A tryptophan stands on a largely helical face of the target, a RelE/ParE family toxin from a type II toxin-antitoxin system of an unclassified Erythrobacter. Around it lie small aliphatic side chains, an arginine and several acidic residues. The binder was a nanobody, numbered here sequentially along its chain. All structures and effects on binding were computed, and none was tested by experiment.

Target sequence: MRLVVRPSVRRDLALIWTDTANRWGIDQADAYVAAINARFGGIADFPSSYPEYRSKRAAFRKAASGEHLIFYVVTADRVEVVRVLHNRMDVDEMLG

Starting nanobody: QVQLAETGGGLVQPGGARTLSCAASESISRFLVMGWYRQAPGKPRELVAEIWTFGLTTYGDSLKGRFTISRDNAANTVNLQMNNLAPEDTALYYCNAVRYLNGEEYDYWGQGTQVTVSS

Folding the sequences together gives this model.
């Protein structure tokens, strides 16, 4: 299925990459975010295989990669990645 | 100073194909995101495609899957393959690169290369 990312995901990934690079170096940051990107591929291939998550505003699906959760929705013709959030964050506030 | 150089522009007949190439004065691995934007006369600049160091790609909504962005680490270029070109693709195409350094975001732009699709 076609996968797109919302503008918020571009910012989420940039911050994840930058924080990882500052703490552990560029090679680790590339590897960590590459794993997130690989999970996007799995989501596109099998969009219904990951758990549902209901926020106060909407229903999403979530997939884990490392210490982060990928929140996405499935429409008739595509998968939209909405946010990539650290698993310790208040997800309802960050999704709303 | 980071410099970006676009090549591959020119005149193309409708239905034709063209590859644009962006060479960087530094390793492209130093830029978190590189991409292509375009600006037609009288229109705002719009995203065509971007590619992240880890391989994620994003495309502008108006391209209908006709364009493909790729990176060539050996050549140190980011390339845009454009297929089935139409007059509405006529524009100045700019290479863009983004780097984060010391917590700050830096954008770099090339001079642009003109693509003209004959009507």
């Amino acid at each position: 299925m076609r996968l797109v990312v919302r503008p918020s995901v571009r910012r989420d990934l940039a911050l994840i990459w930058t924080d990882t690079a500052n703490r552990w170096g560029i090679d680790q940051a590339d590897a960590y975010v590459a794993a997130i990107n690989a999970r996007f591929g799995g989501i596109a291939d099998f969009p219904s295989s990951y758990p549902e998550y209901r926020s106060k505003r909407a229903a999403f699906r979530k997939a884990a990669s490392g210490e982060h959760l990928i929140f996405y929705v499935v429409t008739a013709d595509r998968v939209e990645v909405v946010r990539v959030l650290h698993n310790r964050m208040d997800v309802d506030e960050m999704l709303g | 100073q980071v410099q970006l150089a676009e090549t591959g522009g020119g005149l193309v007949q409708p239905g034709g194909a063209r590859t644009l190439s962006c060479a960087a004065s530094e390793s492209i691995s130093r830029f978190l995101v590189m991409g292509w934007y375009r600006q037609a006369p009288g229109k705002p600049r719009e995203l065509v495609a971007e590619i992240w160091t880890f391989g994620l790609t994003t495309y502008g909504d108006s391209l209908k899957g006709r364009f493909t962005i790729s990176r060539d680490n050996a050549a140190n270029t980011v390339n845009l393959q454009m297929n089935n070109l139409a007059p509405e693709d006529t524009a100045l195409y700019y290479c863009n690169a983004v780097r984060y350094l010391n917590g700050e975001e830096y954008d770099y732009w090339g001079q642009g290369t003109q693509v003209t699709v004959s009507s």

Each step altered the reference, the best design up to that point. The starting nanobody was the first reference, and it had no reliable pose on the target.

The predicted binding outcome for T53V/L101R, with the reference as the point of comparison, was a loss. The changes removed a hydroxyl from CDR2 and added a charge to CDR3. Neither design docked convincingly, so contacts offered no explanation.

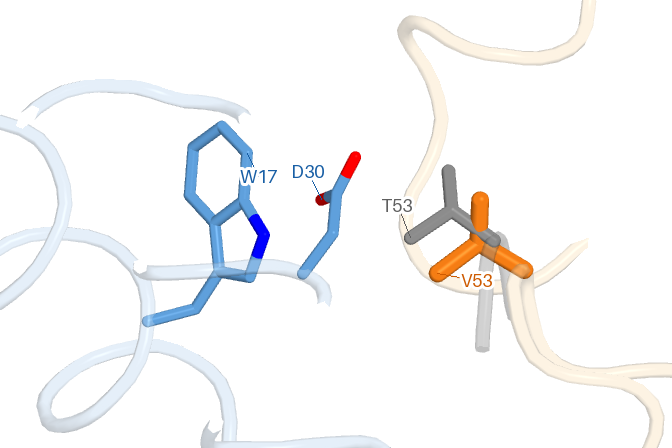
T53V near target Trp17 and Asp30, with the old side chain gray, the new one orange and target residues blue. Throughout, dashed lines are the polar contacts of just the one model drawn; the text follows the consensus of the predictions, so the two can differ.

The V33I/L101R/D107R variant's predicted affinity rose above that of the reference, which it replaced. A defined pose appeared, but the new residues did not explain it. Binder Ile33 (CDR1) and Arg101 (CDR3) made no stable contact, and Arg107 (CDR3) sat near the like charge of target Arg10.

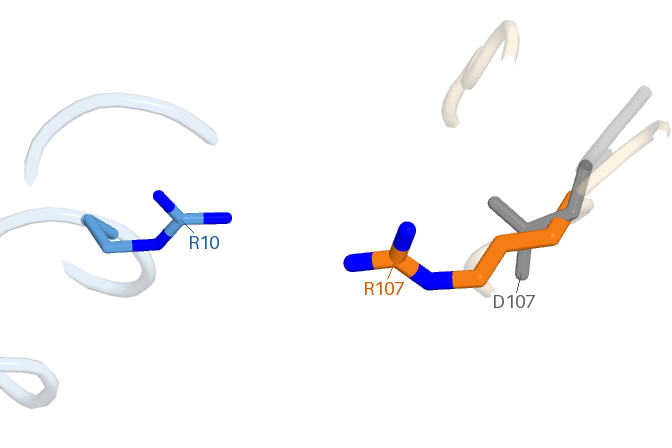
D107R beside target Arg10.

The complex with W52Y/T53V/T58D was predicted to hold far less tightly than the reference, and its pose became uncertain. In CDR2, Trp52 had packed against target Arg10, Leu13 and Ala14, Thr53 had hydrogen-bonded to target Asp30, and Thr58 had grazed Arg10. A smaller ring and a missing hydroxyl may together have loosened the loop's grip.

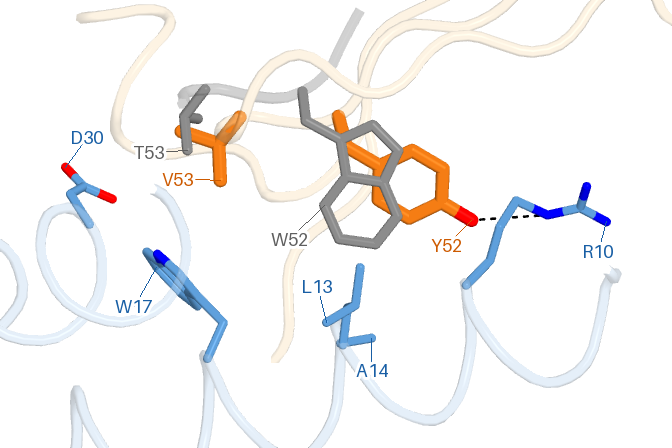
W52Y/T53V with target Arg10, Leu13, Ala14, Trp17 and Asp30.

For S29R/T53V, the computed outcome was a large loss, with no dependable pose. Binder Ser29 in CDR1 had no steady contact to give up, so suspicion fell on Val53, which could not supply the threonine's hydrogen bond to target Asp30.

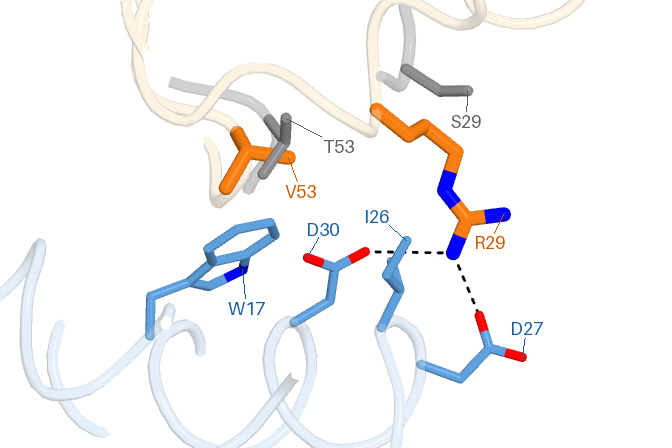
S29R/T53V with target Trp17, Ile26, Asp27 and Asp30.

The W52Y/E105G variant's modeled affinity sank far below that of the reference, and docking was again unresolved. Tyrosine offered less surface than tryptophan for covering target Arg10, Leu13 and Ala14. Binder Glu105 had no lasting contact, although a glycine there could have made CDR3 more flexible.

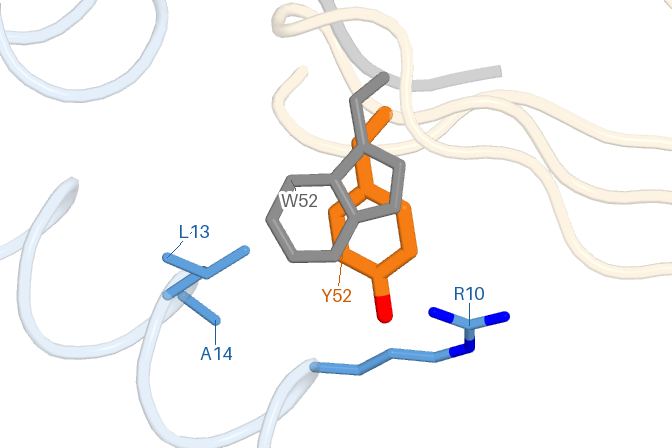
W52Y against target Arg10, Leu13 and Ala14.

The T53V/E105G complex was predicted to be much weaker than the reference and had no settled pose. Binder Thr53's bond to target Asp30 was again the only direct contact at stake, but the CDR3 glycine may have shared the blame.

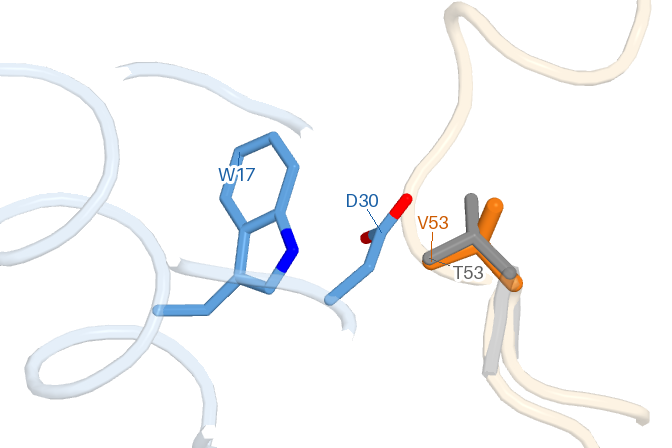
T53V near target Trp17 and Asp30.

The predicted outcome for S29R/W52Y/N102G was a loss, and the variant could not be placed with confidence. Of the binder residues replaced, only Trp52 had been steadily engaged. Giving up its packing on the target helix was a plausible cause, though not an isolated one.

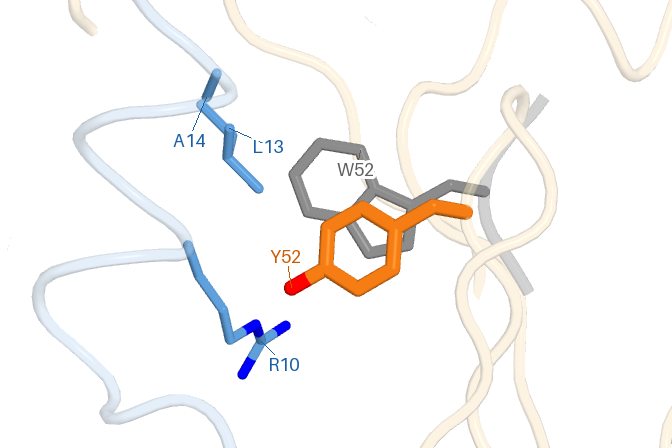
W52Y beside target Arg10, Leu13 and Ala14.

The S29R/G103S variant's computed affinity exceeded that of the reference, and both changes were kept. Where serine had made no steady contact, binder Arg29 packed on target Ile26 and formed salt bridges with Asp27 and Asp30. Arginine suited this patch, with a long stem for the isoleucine and a charged tip for the carboxylates.

In CDR3, Gly103 had only brushed target Leu15, whereas Ser103 made a backbone hydrogen bond to target Arg11. Binder Phe54 also gained packing on target Asp30. Either change could have contributed.

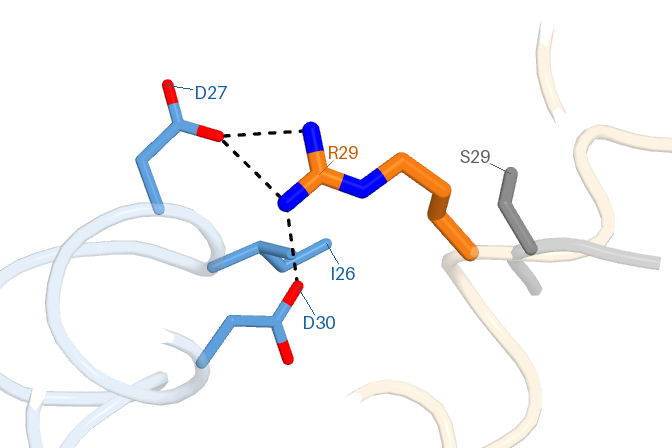
S29R with target Ile26, Asp27 and Asp30.

The complex with W52Y/T53V/N102G was modeled as far weaker than this new reference, with no trustworthy pose. The variant gave up the packing of binder Trp52 and the hydrogen bonds that Thr53 now made to target Trp17 and Asp30. Asn102 in CDR3 had no stable contact, so any effect of the glycine was presumably indirect.

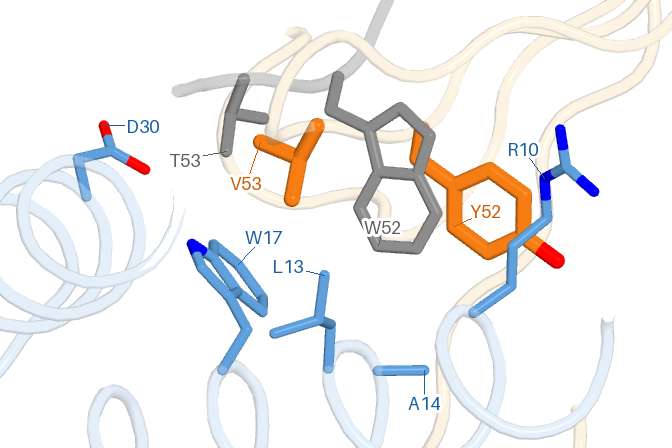
W52Y/T53V among target Arg10, Leu13, Ala14, Trp17 and Asp30.

For F54L/L56Y, the predicted result was a large loss, and the pose dissolved. Binder Phe54 had spread across target Trp17, Asp30, Val33, Ala34 and Asn37, with its CDR2 neighbor Leu56 resting on Asn37. Leucine may have underfilled the phenylalanine's largely nonpolar seat, or tyrosine may have crowded its edge.

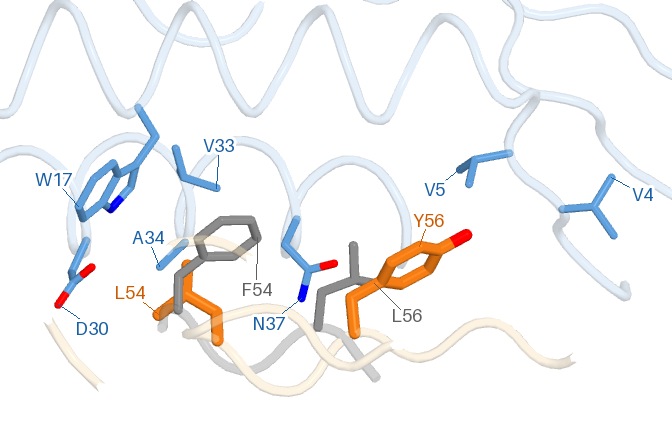
F54L/L56Y with nearby target residues, including Trp17, Val33, Ala34 and Asn37.

The T53N/S103W variant's predicted affinity fell below that of the reference. Binder Asn53 kept the hydrogen bond to target Asp30 but not that to Trp17. Trp103 traded the backbone bond to target Arg11 for packing on Leu15, Thr18 and Asp19. Meanwhile, binder Phe54 lost contact with Trp17 and Asp30, suggesting that new surface at the rim did not repay losses at the center.

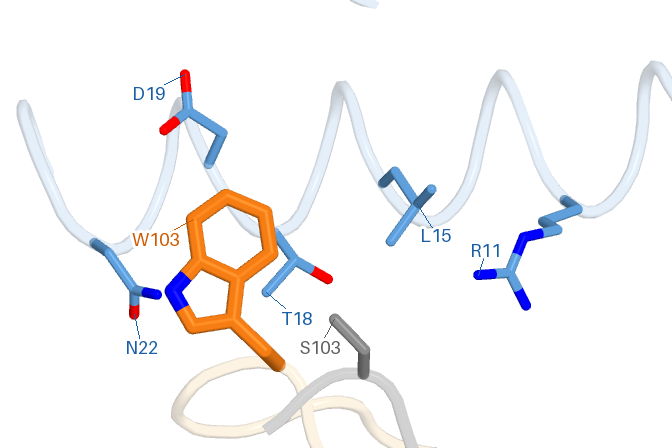
S103W with target Arg11, Leu15, Thr18, Asp19 and Asn22.

The R29L/E50W complex was expected to hold far less tightly than the reference and lacked a credible pose. Both changes replaced a charged binder residue with a hydrophobic one. Leucine could not reproduce Arg29's salt bridges to target Asp27 and Asp30, nor could tryptophan reproduce that from Glu50 in CDR2 to target Arg10.

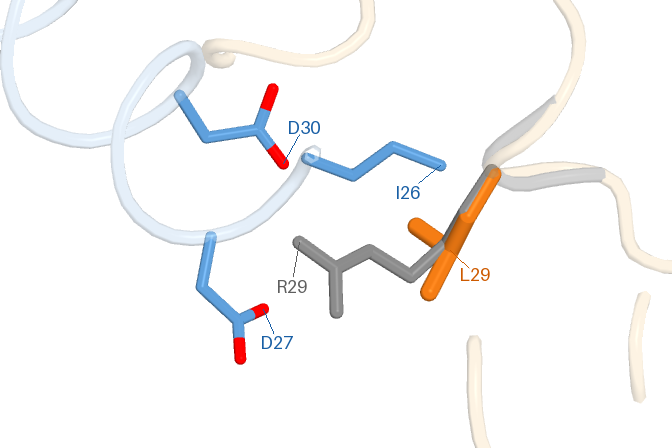
R29L, laid onto the earlier design's pose, with target Ile26, Asp27 and Asp30.

The computed outcome for W52Y/T53V was a gain, and the variant became the reference. The pose shifted. Binder Tyr52 retained packing only on target Arg10, and Val53 packed on Trp17 in place of the threonine's hydrogen bonds. Phe54 moved onto target Leu13 and Ala14, previously covered by Trp52, and left Asp30 and Ala34. Binder Glu50 lost its salt bridge.

The smaller ring apparently made room for a different, more nonpolar fit. This pair had fared badly on the same reference with N102G added, which implicated the glycine in that setting.

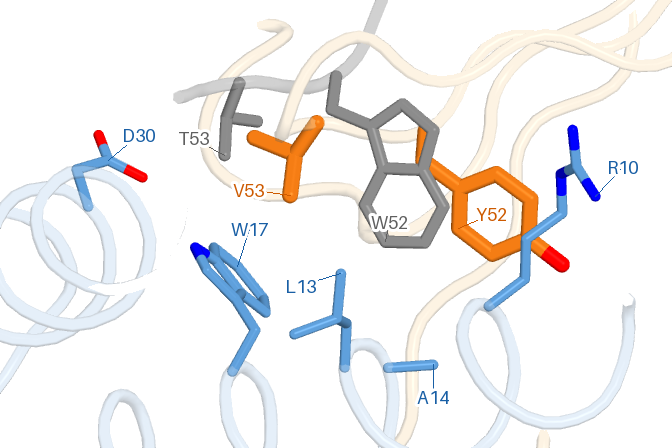
W52Y/T53V with target Arg10, Leu13, Ala14, Trp17 and Asp30.

The R29S/Y100F variant's modeled affinity dropped far below that of the reference, and no clear pose remained. Binder Tyr100 in CDR3 had only skimmed target Thr18, and it lost just a hydroxyl. The likelier cause was that serine had neither the reach nor the charge of Arg29 for target Ile26, Asp27 and Asp30.

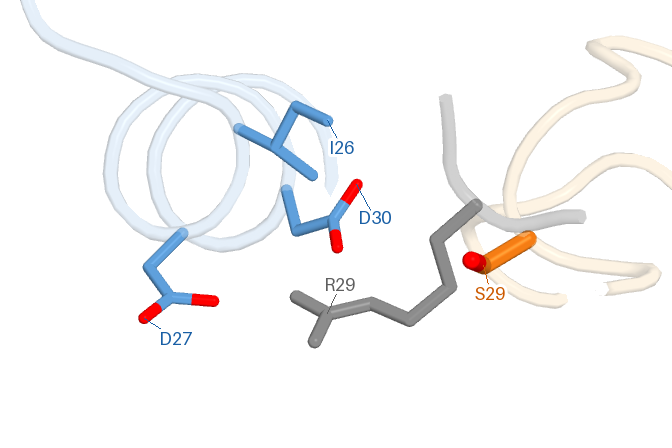
R29S near target Ile26, Asp27 and Asp30.

The complex with E104D/Y106N was predicted to bind more tightly than the reference and took its place. Neither CDR3 position touched the target steadily, before or after. However, binder Tyr100 gained packing on target Trp17 and Ala21, and Leu56 on target Arg10. The smaller side chains may have let the loop settle differently.

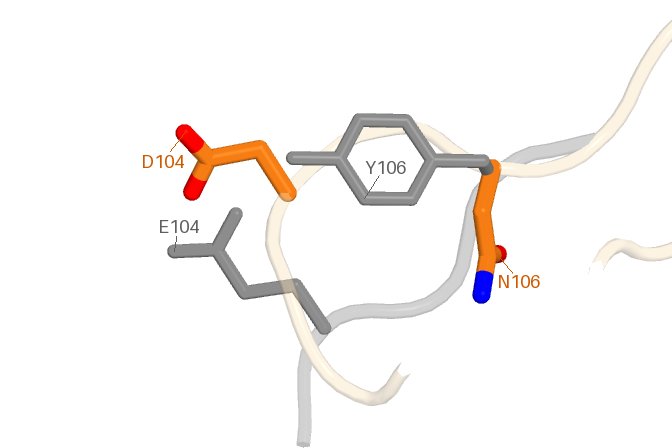
E104D/Y106N, with the old binder laid onto the new pose and no target residue close enough to draw.

For T58D/N102G, the predicted outcome was a loss. Binder Asp58 only grazed target Arg10, as threonine had, so the added negative charge yielded no salt bridge. Position 102 stayed out of steady contact, and the contacts left the decline unexplained.

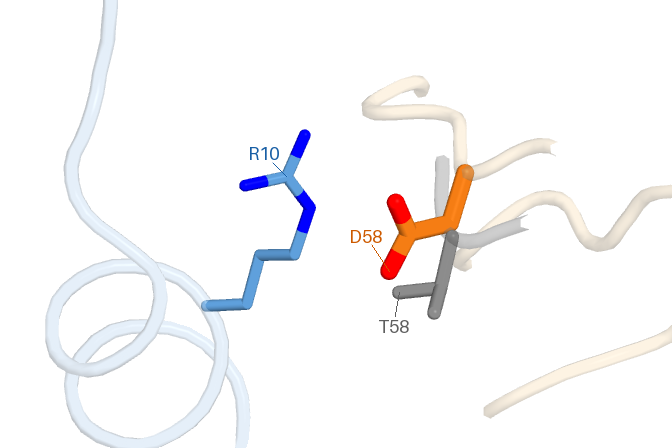
T58D beside target Arg10.

The R29L/Y52N/T58V variant's computed affinity lay far below that of the reference, with its docking unresolved. It lacked the charge of binder Arg29, the hydroxyl of Thr58, and the Tyr52 ring, which by now packed on target Ala14 as well as Arg10. The effects could not be separated, but replacing Arg29 had again accompanied a large loss.

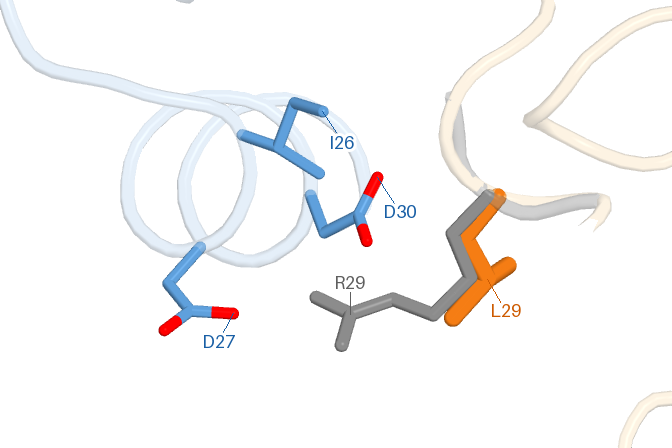
R29L, laid onto the earlier design's pose, near target Ile26, Asp27 and Asp30.

The Y52W/F54M complex was predicted to be much weaker than the reference and had no reliable pose. Binder Phe54 had packed on target Leu13, Ala14, Trp17 and Val33, with a backbone hydrogen bond to Asn37. Flexible methionine may have filled that space poorly, and the restored tryptophan may have competed for it.

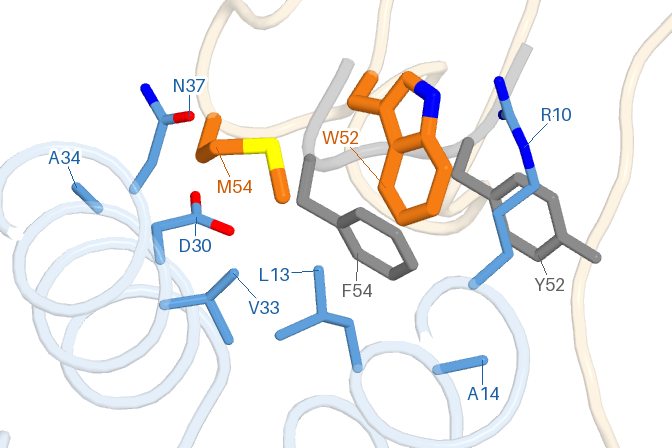
Y52W/F54M with nearby target residues, including Arg10, Leu13, Ala14, Val33 and Asn37.

The modeled outcome for F31L/N102G/E105G was a gain, and the changes were kept. Binder position 31 in CDR1 and positions 102 and 105 in CDR3 made no stable contact in either design, so the interface did not explain the result. Both glycines had appeared in losing variants, suggesting that their effects depended on the surrounding sequence.

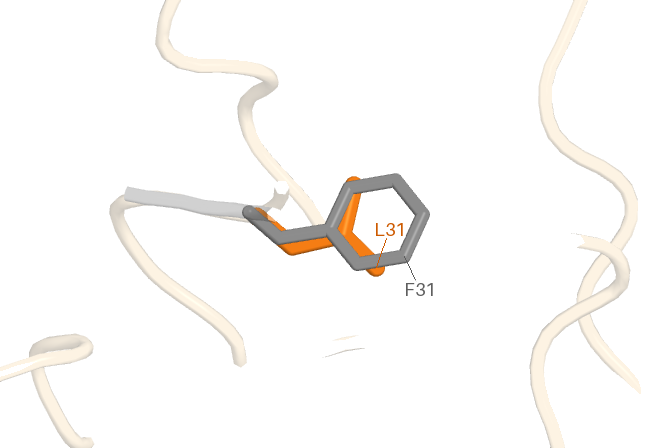
F31L, with no target residue close enough to draw.

This variant was the best overall, with a confidently modeled interface and predicted binding far better than that of the start. It carried V33I/L101R/D107R, S29R/G103S, W52Y/T53V, E104D/Y106N and F31L/N102G/E105G.

Final nanobody: QVQLAETGGGLVQPGGARTLSCAASESIRRLLIMGWYRQAPGKPRELVAEIYVFGLTTYGDSLKGRFTISRDNAANTVNLQMNNLAPEDTALYYCNAVRYRGSDGNRYWGQGTQVTVSS

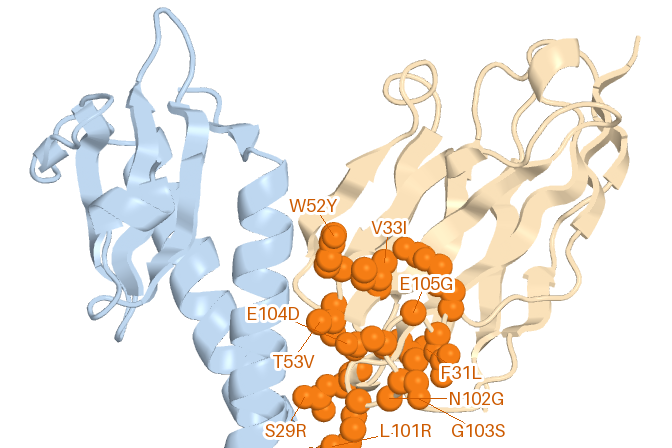
The final complex, with the target pale blue, the binder pale orange and side chains that differ from the start as orange spheres.

The predictions favored a nonpolar center built around target Trp17. Binder Phe54 supplied an aromatic ring against Leu13, Ala14, Trp17 and Val33, along with a backbone bond to Asn37. Val53 and Tyr100 also packed on Trp17, the tyrosine extending to target Ala21 and Ile26. Binder Tyr52 and Leu32 covered target Ala14, and tyrosine at 52 was favored only in company with valine at 53.

At the rim, the models favored a long, positive side chain at binder position 29 for target Asp27 and Asp30, with both Arg29 and binder Arg30 packing on Ile26. Target Arg10 was met by packing from binder Tyr52 and Leu56 and by hydrogen bonds from Thr57, through the backbone, and Thr58. Binder Arg101 hydrogen-bonded to target Asn22.

The predictions argued against uncharged replacements for Arg29, nonaromatic replacements for Phe54, and bulk at position 103, although each was tried only alongside other changes. They favored preserving the aromatic center and the arginine facing the acidic patch, and judging every other change in the sequence that would carry it.